Client: The target is a TetR family transcriptional regulator from Mycobacterium.

Target sequence: MSNVLDAISTEHRPVIEQELENRNPALFDELRRTEKPTNEQSDAVIDLLSDALMKTFGPDWVPNDYGLKIERAIDAYLETWPIYR

Starting nanobody, numbered sequentially along its chain: EVQLVESGGGVVQPGGSLRLSCAASGFTLSSFSNYWYRQAAGIERELIASISRYGYPHYVDSVKGRFTISRDNSENTMYLQMNSLRAEDTGLYYCAAMKSADGSDDPTYYWGQGTLVTVSS

Predicted complex (target, then binder):
Amino acid sequence: MSNVLDAISTEHRPVIEQELENRNPALFDELRRTEKPTNEQSDAVIDLLSDALMKTFGPDWVPNDYGLKIERAIDAYLETWPIYR
Amino acid sequence: EVQLVESGGGVVQPGGSLRLSCAASGFTLSSFSNYWYRQAAGIERELIASISRYGYPHYVDSVKGRFTISRDNSENTMYLQMNSLRAEDTGLYYCAAMKSADGSDDPTYYWGQGTLVTVSS
Repeated sequence: MSNVLDAISTEHRPVIEQELENRNPALFDELRRTEKPTNEQSDAVIDLLSDALMKTFGPDWVPNDYGLKIERAIDAYLETWPIYR
Repeated sequence: EVQLVESGGGVVQPGGSLRLSCAASGFTLSSFSNYWYRQAAGIERELIASISRYGYPHYVDSVKGRFTISRDNSENTMYLQMNSLRAEDTGLYYCAAMKSADGSDDPTYYWGQGTLVTVSS
């Protein structure tokens, strides 16, 4: 079965999985059992990644290299799973 | 030729409101992730809000529920609506735009010059 995370490009999937496991393992388990995310699940993923991104800003006031990976992963998630309202 | 210009700062009493603007020229703002920062005297610059290329906002805990970030793509301008202002919100407010280039290229950062917000009783 192809789950929500399997649809995301292999380049960006690891950082999304890492942040899900660290910050919301219950959501991680849900997304592995689901073929398409709900809007609520996608909102939760984006909020989680955005919070992690904000925490990568250092004394130079820009994201570090990991933060840039998160920023790109947010784009990859939304390209794969657009949120329509 | 690339420019971000903040405006809308001023002096306001606690509990008041201000709306900041960040007008972009020389590039399309919605092609970038956009950010608001602030810096109080004697304190490090603080990231307070972001809005993604797809329009999804995020806030730090200290401003959640009081501040709203938005973007008007037709005016190439981002806004920060600040409500229920407190003395600790006093500071210089900057906008920024960041784009990771397609692929693995170096990111591009554009910064504004800042607009001063003073909250005093």

Consultant: Every structure and outcome here comes from prediction, not measurement.

Client: What does the first round, R53→N + Y56→R on the nanobody, do?

Consultant: Computed binding goes down sharply. Originally, binder R53 forms a salt bridge with target D75, and Y56 rests against target I46, L78 and I83. The variant has no reliable pose, so I can only infer that losing the charge pair, the aromatic packing or both is costly.

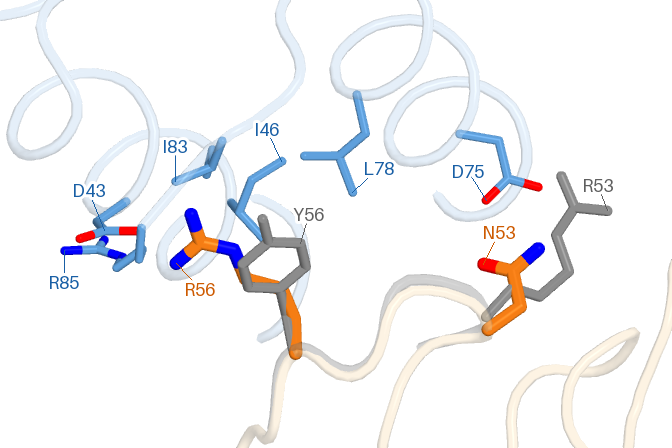
R53→N + Y56→R overlaid on the earlier pose near target I46, D75 and L78, with old side chains gray, new ones orange and target residues blue. These views use one predicted model apiece and draw its polar contacts as dashes; only those that persist from model to model count as bonds in the text.

Client: And Y56→N + P107→A?

Consultant: This is expected to be a weaker binder than the start. Both side chains shrink, plausibly giving up Y56's hydrophobic patch and P107's contact with target L68, though the new placement is uncertain.

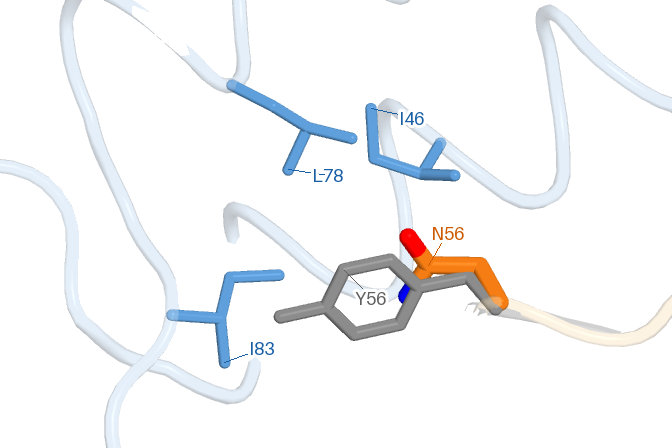
Y56→N overlaid on the earlier pose beside target I46, L78 and I83.

Client: What about Y54→K + A101→E?

Consultant: Computed binding goes up, making this the working design. In CDR2, Y54 lies against target D75 and L78; lysine keeps the L78 contact and forms a salt bridge with target E79. In CDR3, E101 grazes target R72, where alanine has no steady contact. A positive charge probably suits this acidic helix, but neither substitution is tested alone.

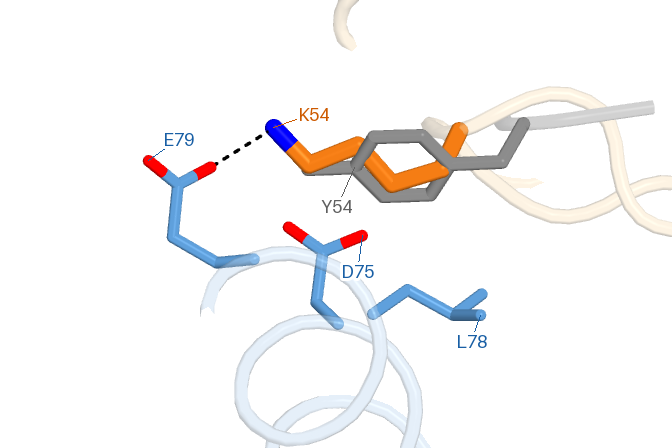
Y54→K with target D75, L78 and E79.

Client: From there, K54→G + Y109→G?

Consultant: Computed binding falls steeply, and no dependable pose emerges. Glycine has no side chain to replace K54's bridge to target E79 or Y109's contact with target V62, and it may loosen both loops.

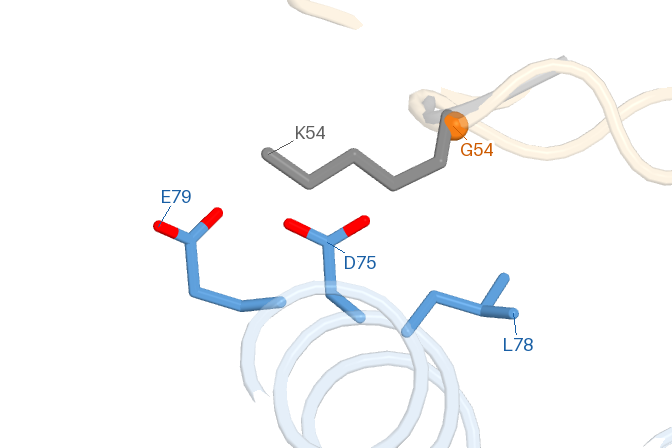
K54→G overlaid on the earlier pose near target D75, L78 and E79.

Client: How does Y56→D + H58→T fare?

Consultant: A much weaker binder is expected, with uncertain geometry. In the working design, Y56 hydrogen-bonds to target D43 and D47, while H58 lies across target D47, S50 and M54 and bonds to D51. Aspartate may be repelled by these acids, and threonine may be too short.

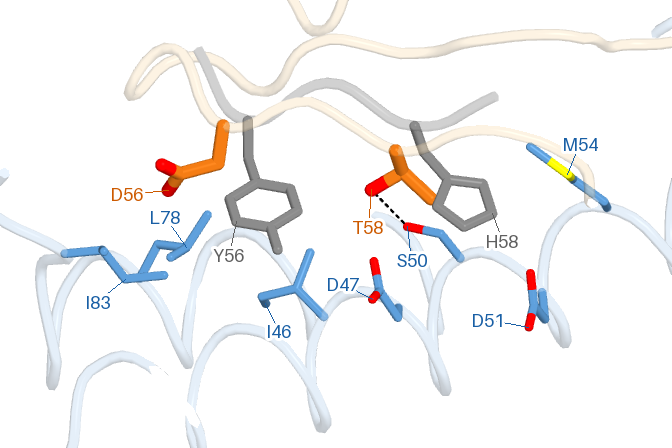
Y56→D + H58→T with target I46, D47, D51 and M54.

Client: Y56→I + E101→D?

Consultant: Computed binding goes far down, without a trustworthy pose. Isoleucine is hydrophobic but cannot make tyrosine's hydrogen bonds to target D43 and D47. E101 only brushes target R72, though its shortening could also matter.

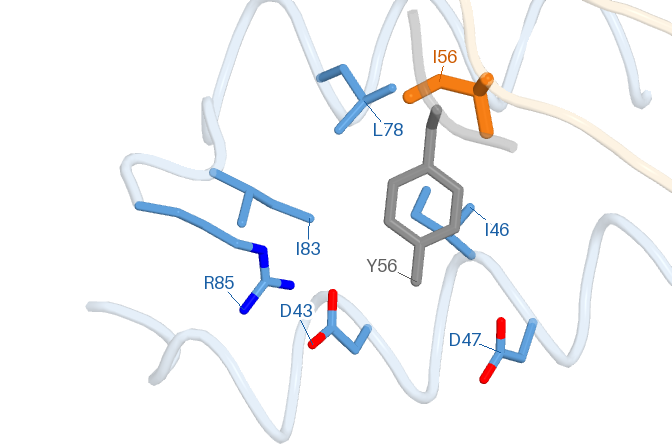
Y56→I with target D43, I46 and D47.

Client: What happens with R53→K + S100→D?

Consultant: It is expected to bind much more weakly. Binder R53 bridges target E71 and D75, and S100 hydrogen-bonds to target R72. Lysine may not span the acids as arginine's broad tip does, and aspartate crowds an already acidic loop. With no settled pose, both ideas are tentative.

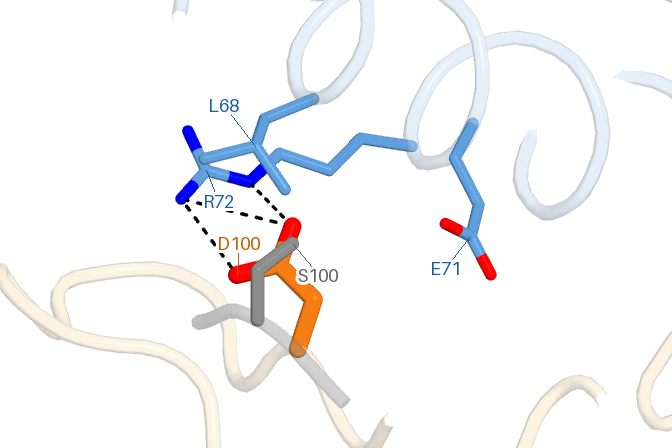
S100→D with target L68, E71 and R72.

Client: And R53→H + D102→N?

Consultant: Computed binding drops heavily, and the placement is unresolved. Short, mostly neutral histidine is unlikely to keep R53's salt bridges, while asparagine lacks the charge that pairs D102 with target R72.

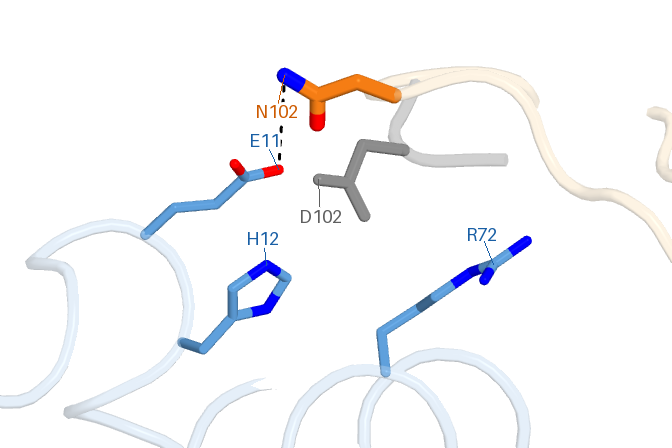
D102→N with target E11, H12 and R72.

Client: What does the round with G103→R + P107→L show?

Consultant: Computed binding rises, and both substitutions join the working design. Position 107 trades proline's contact with target L68 for leucine's with V62. Binder M98 shifts from target L68 and E71 to F57 and V62, and binder S100 now meets L68. CDR3 may fit better this way. Position 103 has no steady contact before or after, so its role is unclear.

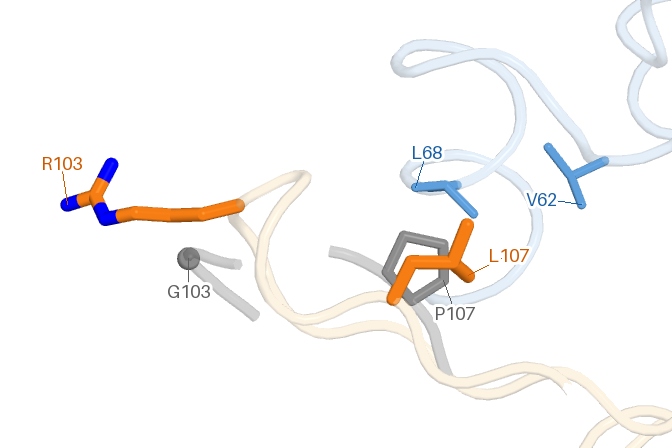
G103→R + P107→L with target V62 and L68.

Client: S52→M + K99→H?

Consultant: The prediction is a weaker binder. Binder S52 skims target I74 and L78, whereas methionine packs against target L53 and I74. Neither residue at 99 holds a contact. The contacts don't explain the decline.

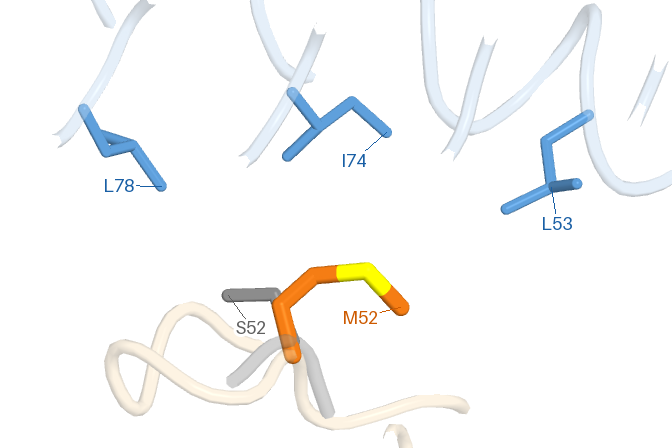
S52→M with target L53, I74 and L78.

Client: How about Y56→F + Y59→L?

Consultant: Computed binding goes down. Phenylalanine keeps the packing against target D43, I46 and I83 but loses the hydrogen bonds to D43 and D47. That suggests the hydroxyl matters, although position 59, off the interface in both designs, could act indirectly.

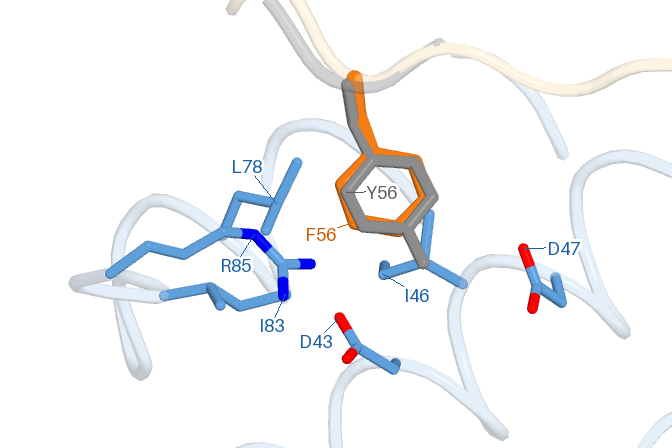
Y56→F with target D43, I46, D47 and I83.

Client: And S104→T + Y109→Q?

Consultant: This is expected to be a much stronger binder, and it becomes the working design. Glutamine only grazes target V62, where tyrosine packs, and 104 has no steady contact either way. Elsewhere, binder D105 gains a salt bridge to target R72, and Y56 settles against target D47. The benefit may come indirectly, through a repositioned CDR3.

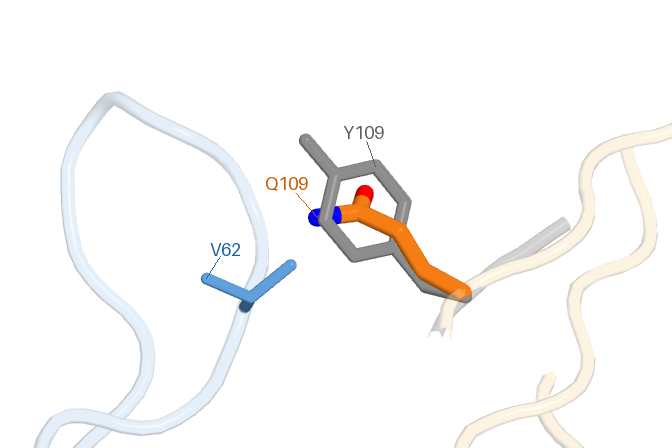
Y109→Q with target V62.

Client: What follows from K54→H + D102→E?

Consultant: Computed binding goes down markedly. Histidine touches target D75 and L78 but lacks lysine's salt bridges to D75 and E79. Binder E102 gains a hydrogen bond to target H12 yet loses aspartate's bridge to R72, so keeping a charge need not preserve its pairing.

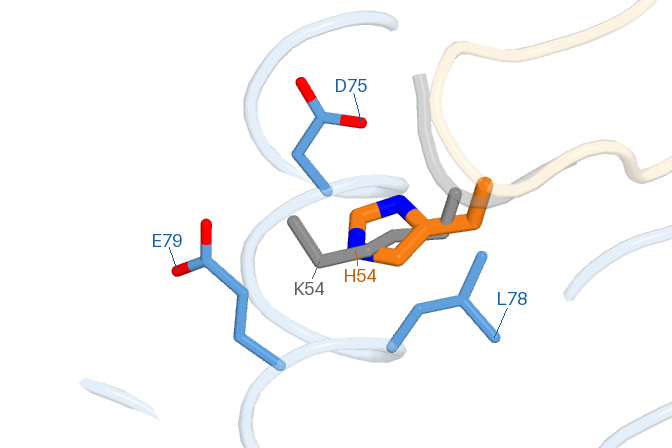
K54→H with target D75, L78 and E79.

Client: M98→F + Q109→Y?

Consultant: Expect a far weaker binder. F98 adds target F57 and P63 to methionine's V62 contact, and the restored tyrosine leans on V62 again. However, binder K54 loses its bridge to target D75, and Y56 loses target D47. Extra bulk in CDR3 may unseat CDR2.

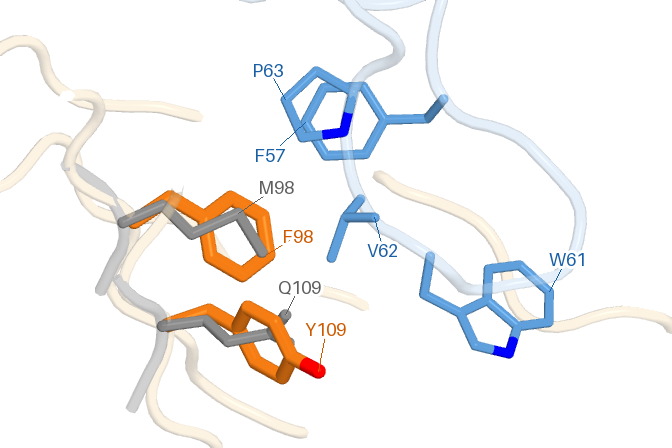
M98→F + Q109→Y with target F57, V62 and P63.

Client: What about Y35→W + S50→N?

Consultant: There is a large fall in computed binding. In CDR1, position 35 leaves target F57 for L53 and P63. Binder S50 just reaches target M54; asparagine packs there and hydrogen-bonds to target E71. Meanwhile, binder R53 and K54 lose their bridges to E71 and D75 respectively, perhaps outweighing the gains.

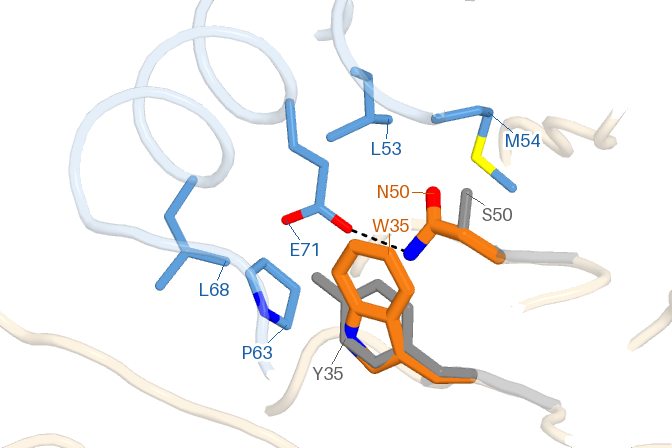
Y35→W + S50→N near target L53, M54, P63 and E71, with the old binder overlaid on the new pose.

Client: And K54→Y + D105→S?

Consultant: Computed binding goes down a long way. Tyrosine lies against target D75 and L78 without lysine's salt bridges, and serine merely brushes target L68 and R72 instead of pairing with R72. Lost charge pairing at either site is a likely cause.

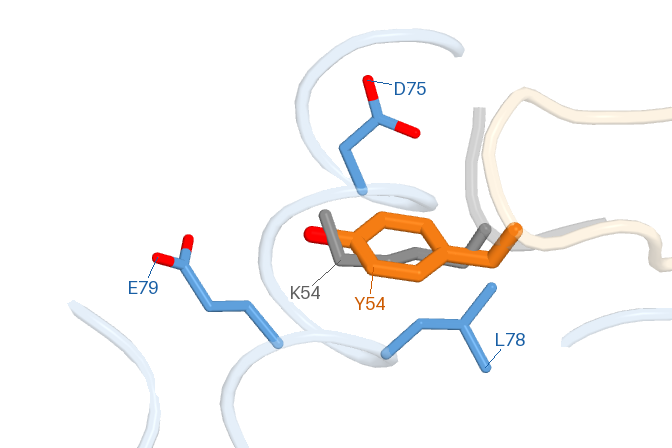
K54→Y with target D75, L78 and E79.

Client: How does S50→R + S100→A do?

Consultant: It is predicted to be a much weaker binder. Unlike serine, R50 reaches target L53 and bridges to E71, but binder R53 loses that acid and K54 loses its bridge to target D75. The arginines may compete. A100 keeps target L68 but gives up the hydrogen bond to R72.

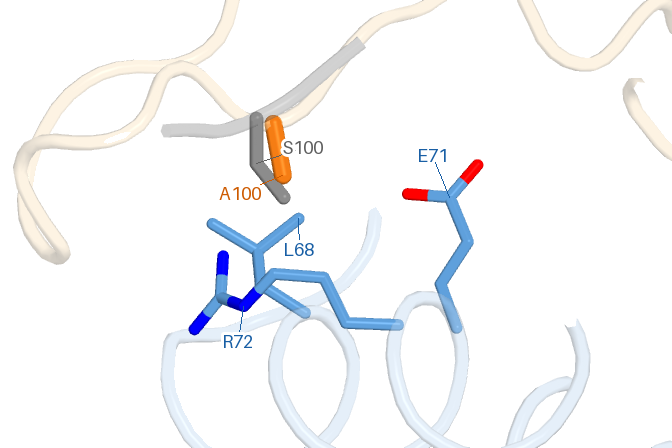
S100→A with target L68, E71 and R72.

Client: E101→G + D102→S?

Consultant: Computed binding drops sharply. E101's backbone hydrogen bond and D102's salt bridge, both to target R72, disappear, and neither replacement holds a contact. Binder K54 and Y56 lose polar contacts too. Any relief from removing a negative charge near target E11 apparently falls short.

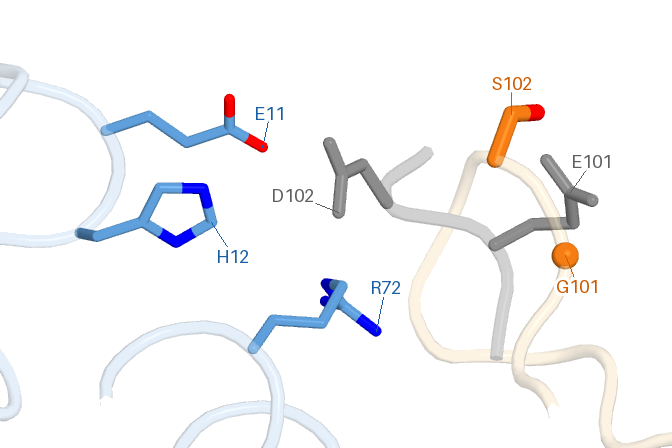
E101→G + D102→S with target E11, H12 and R72.

Client: And Y35→R + L107→F?

Consultant: A far weaker binder is expected. R35 keeps target F57 and adds a bridge to E71, while F107 keeps target V62 and adds L68. Yet binder R53 and K54 again lose their bridges to target E71 and D75, suggesting that a rival partner for E71 disturbs CDR2.

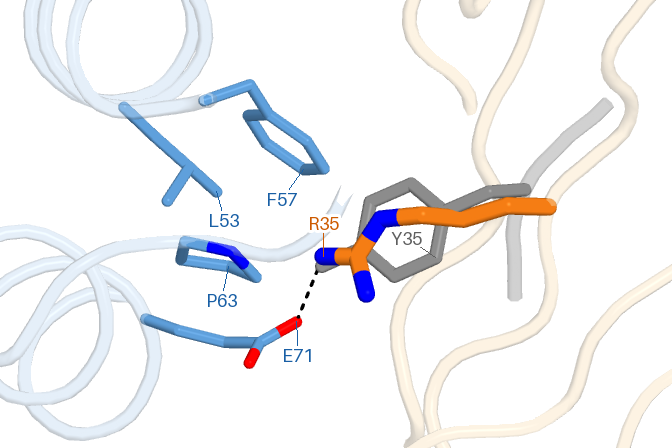
Y35→R with target F57 and E71.

Client: Which design comes out best overall?

Consultant: The working design carrying Y54→K + A101→E + G103→R + S104→T + P107→L + Y109→Q. Its modelled interface is confident, and it is expected to be a much stronger binder than the start.

Its sequence: EVQLVESGGGVVQPGGSLRLSCAASGFTLSSFSNYWYRQAAGIERELIASISRKGYPHYVDSVKGRFTISRDNSENTMYLQMNSLRAEDTGLYYCAAMKSEDRTDDLTQYWGQGTLVTVSS

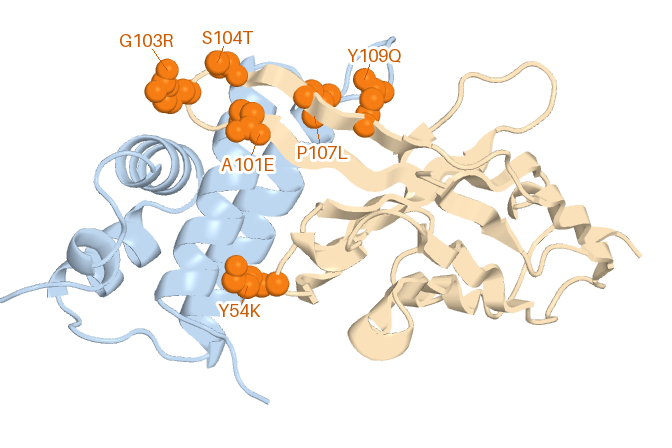
The final complex, with the target pale blue, the binder pale orange and changed side chains as orange spheres.

Client: So what does this target want from a binder?

Consultant: The predictions favor matched charges along one target helix: binder R53 and K54 facing target E71, D75 and E79, and binder S100, D102, D105 and the backbone of 101 gathered around target R72. They favor tyrosine at binder 56, with its ring against target I46 and I83 and hydrogen bonds to D43 and D47, alongside binder H58.

The target loop holding F57, W61 and V62 is covered by binder Y35, Y37, R45, L47, M98, L107 and W111, mostly aromatic or aliphatic side chains. Glutamine is favored at binder 109, together with T104.

The predictions disfavor removing the charges at binder 53, 54, 102 or 105, replacing Y56, adding bulk at 35, 52 or 98, and offering target E71 a competing partner from 35 or 50. Since the substitutions come in pairs, each single-position preference remains an inference.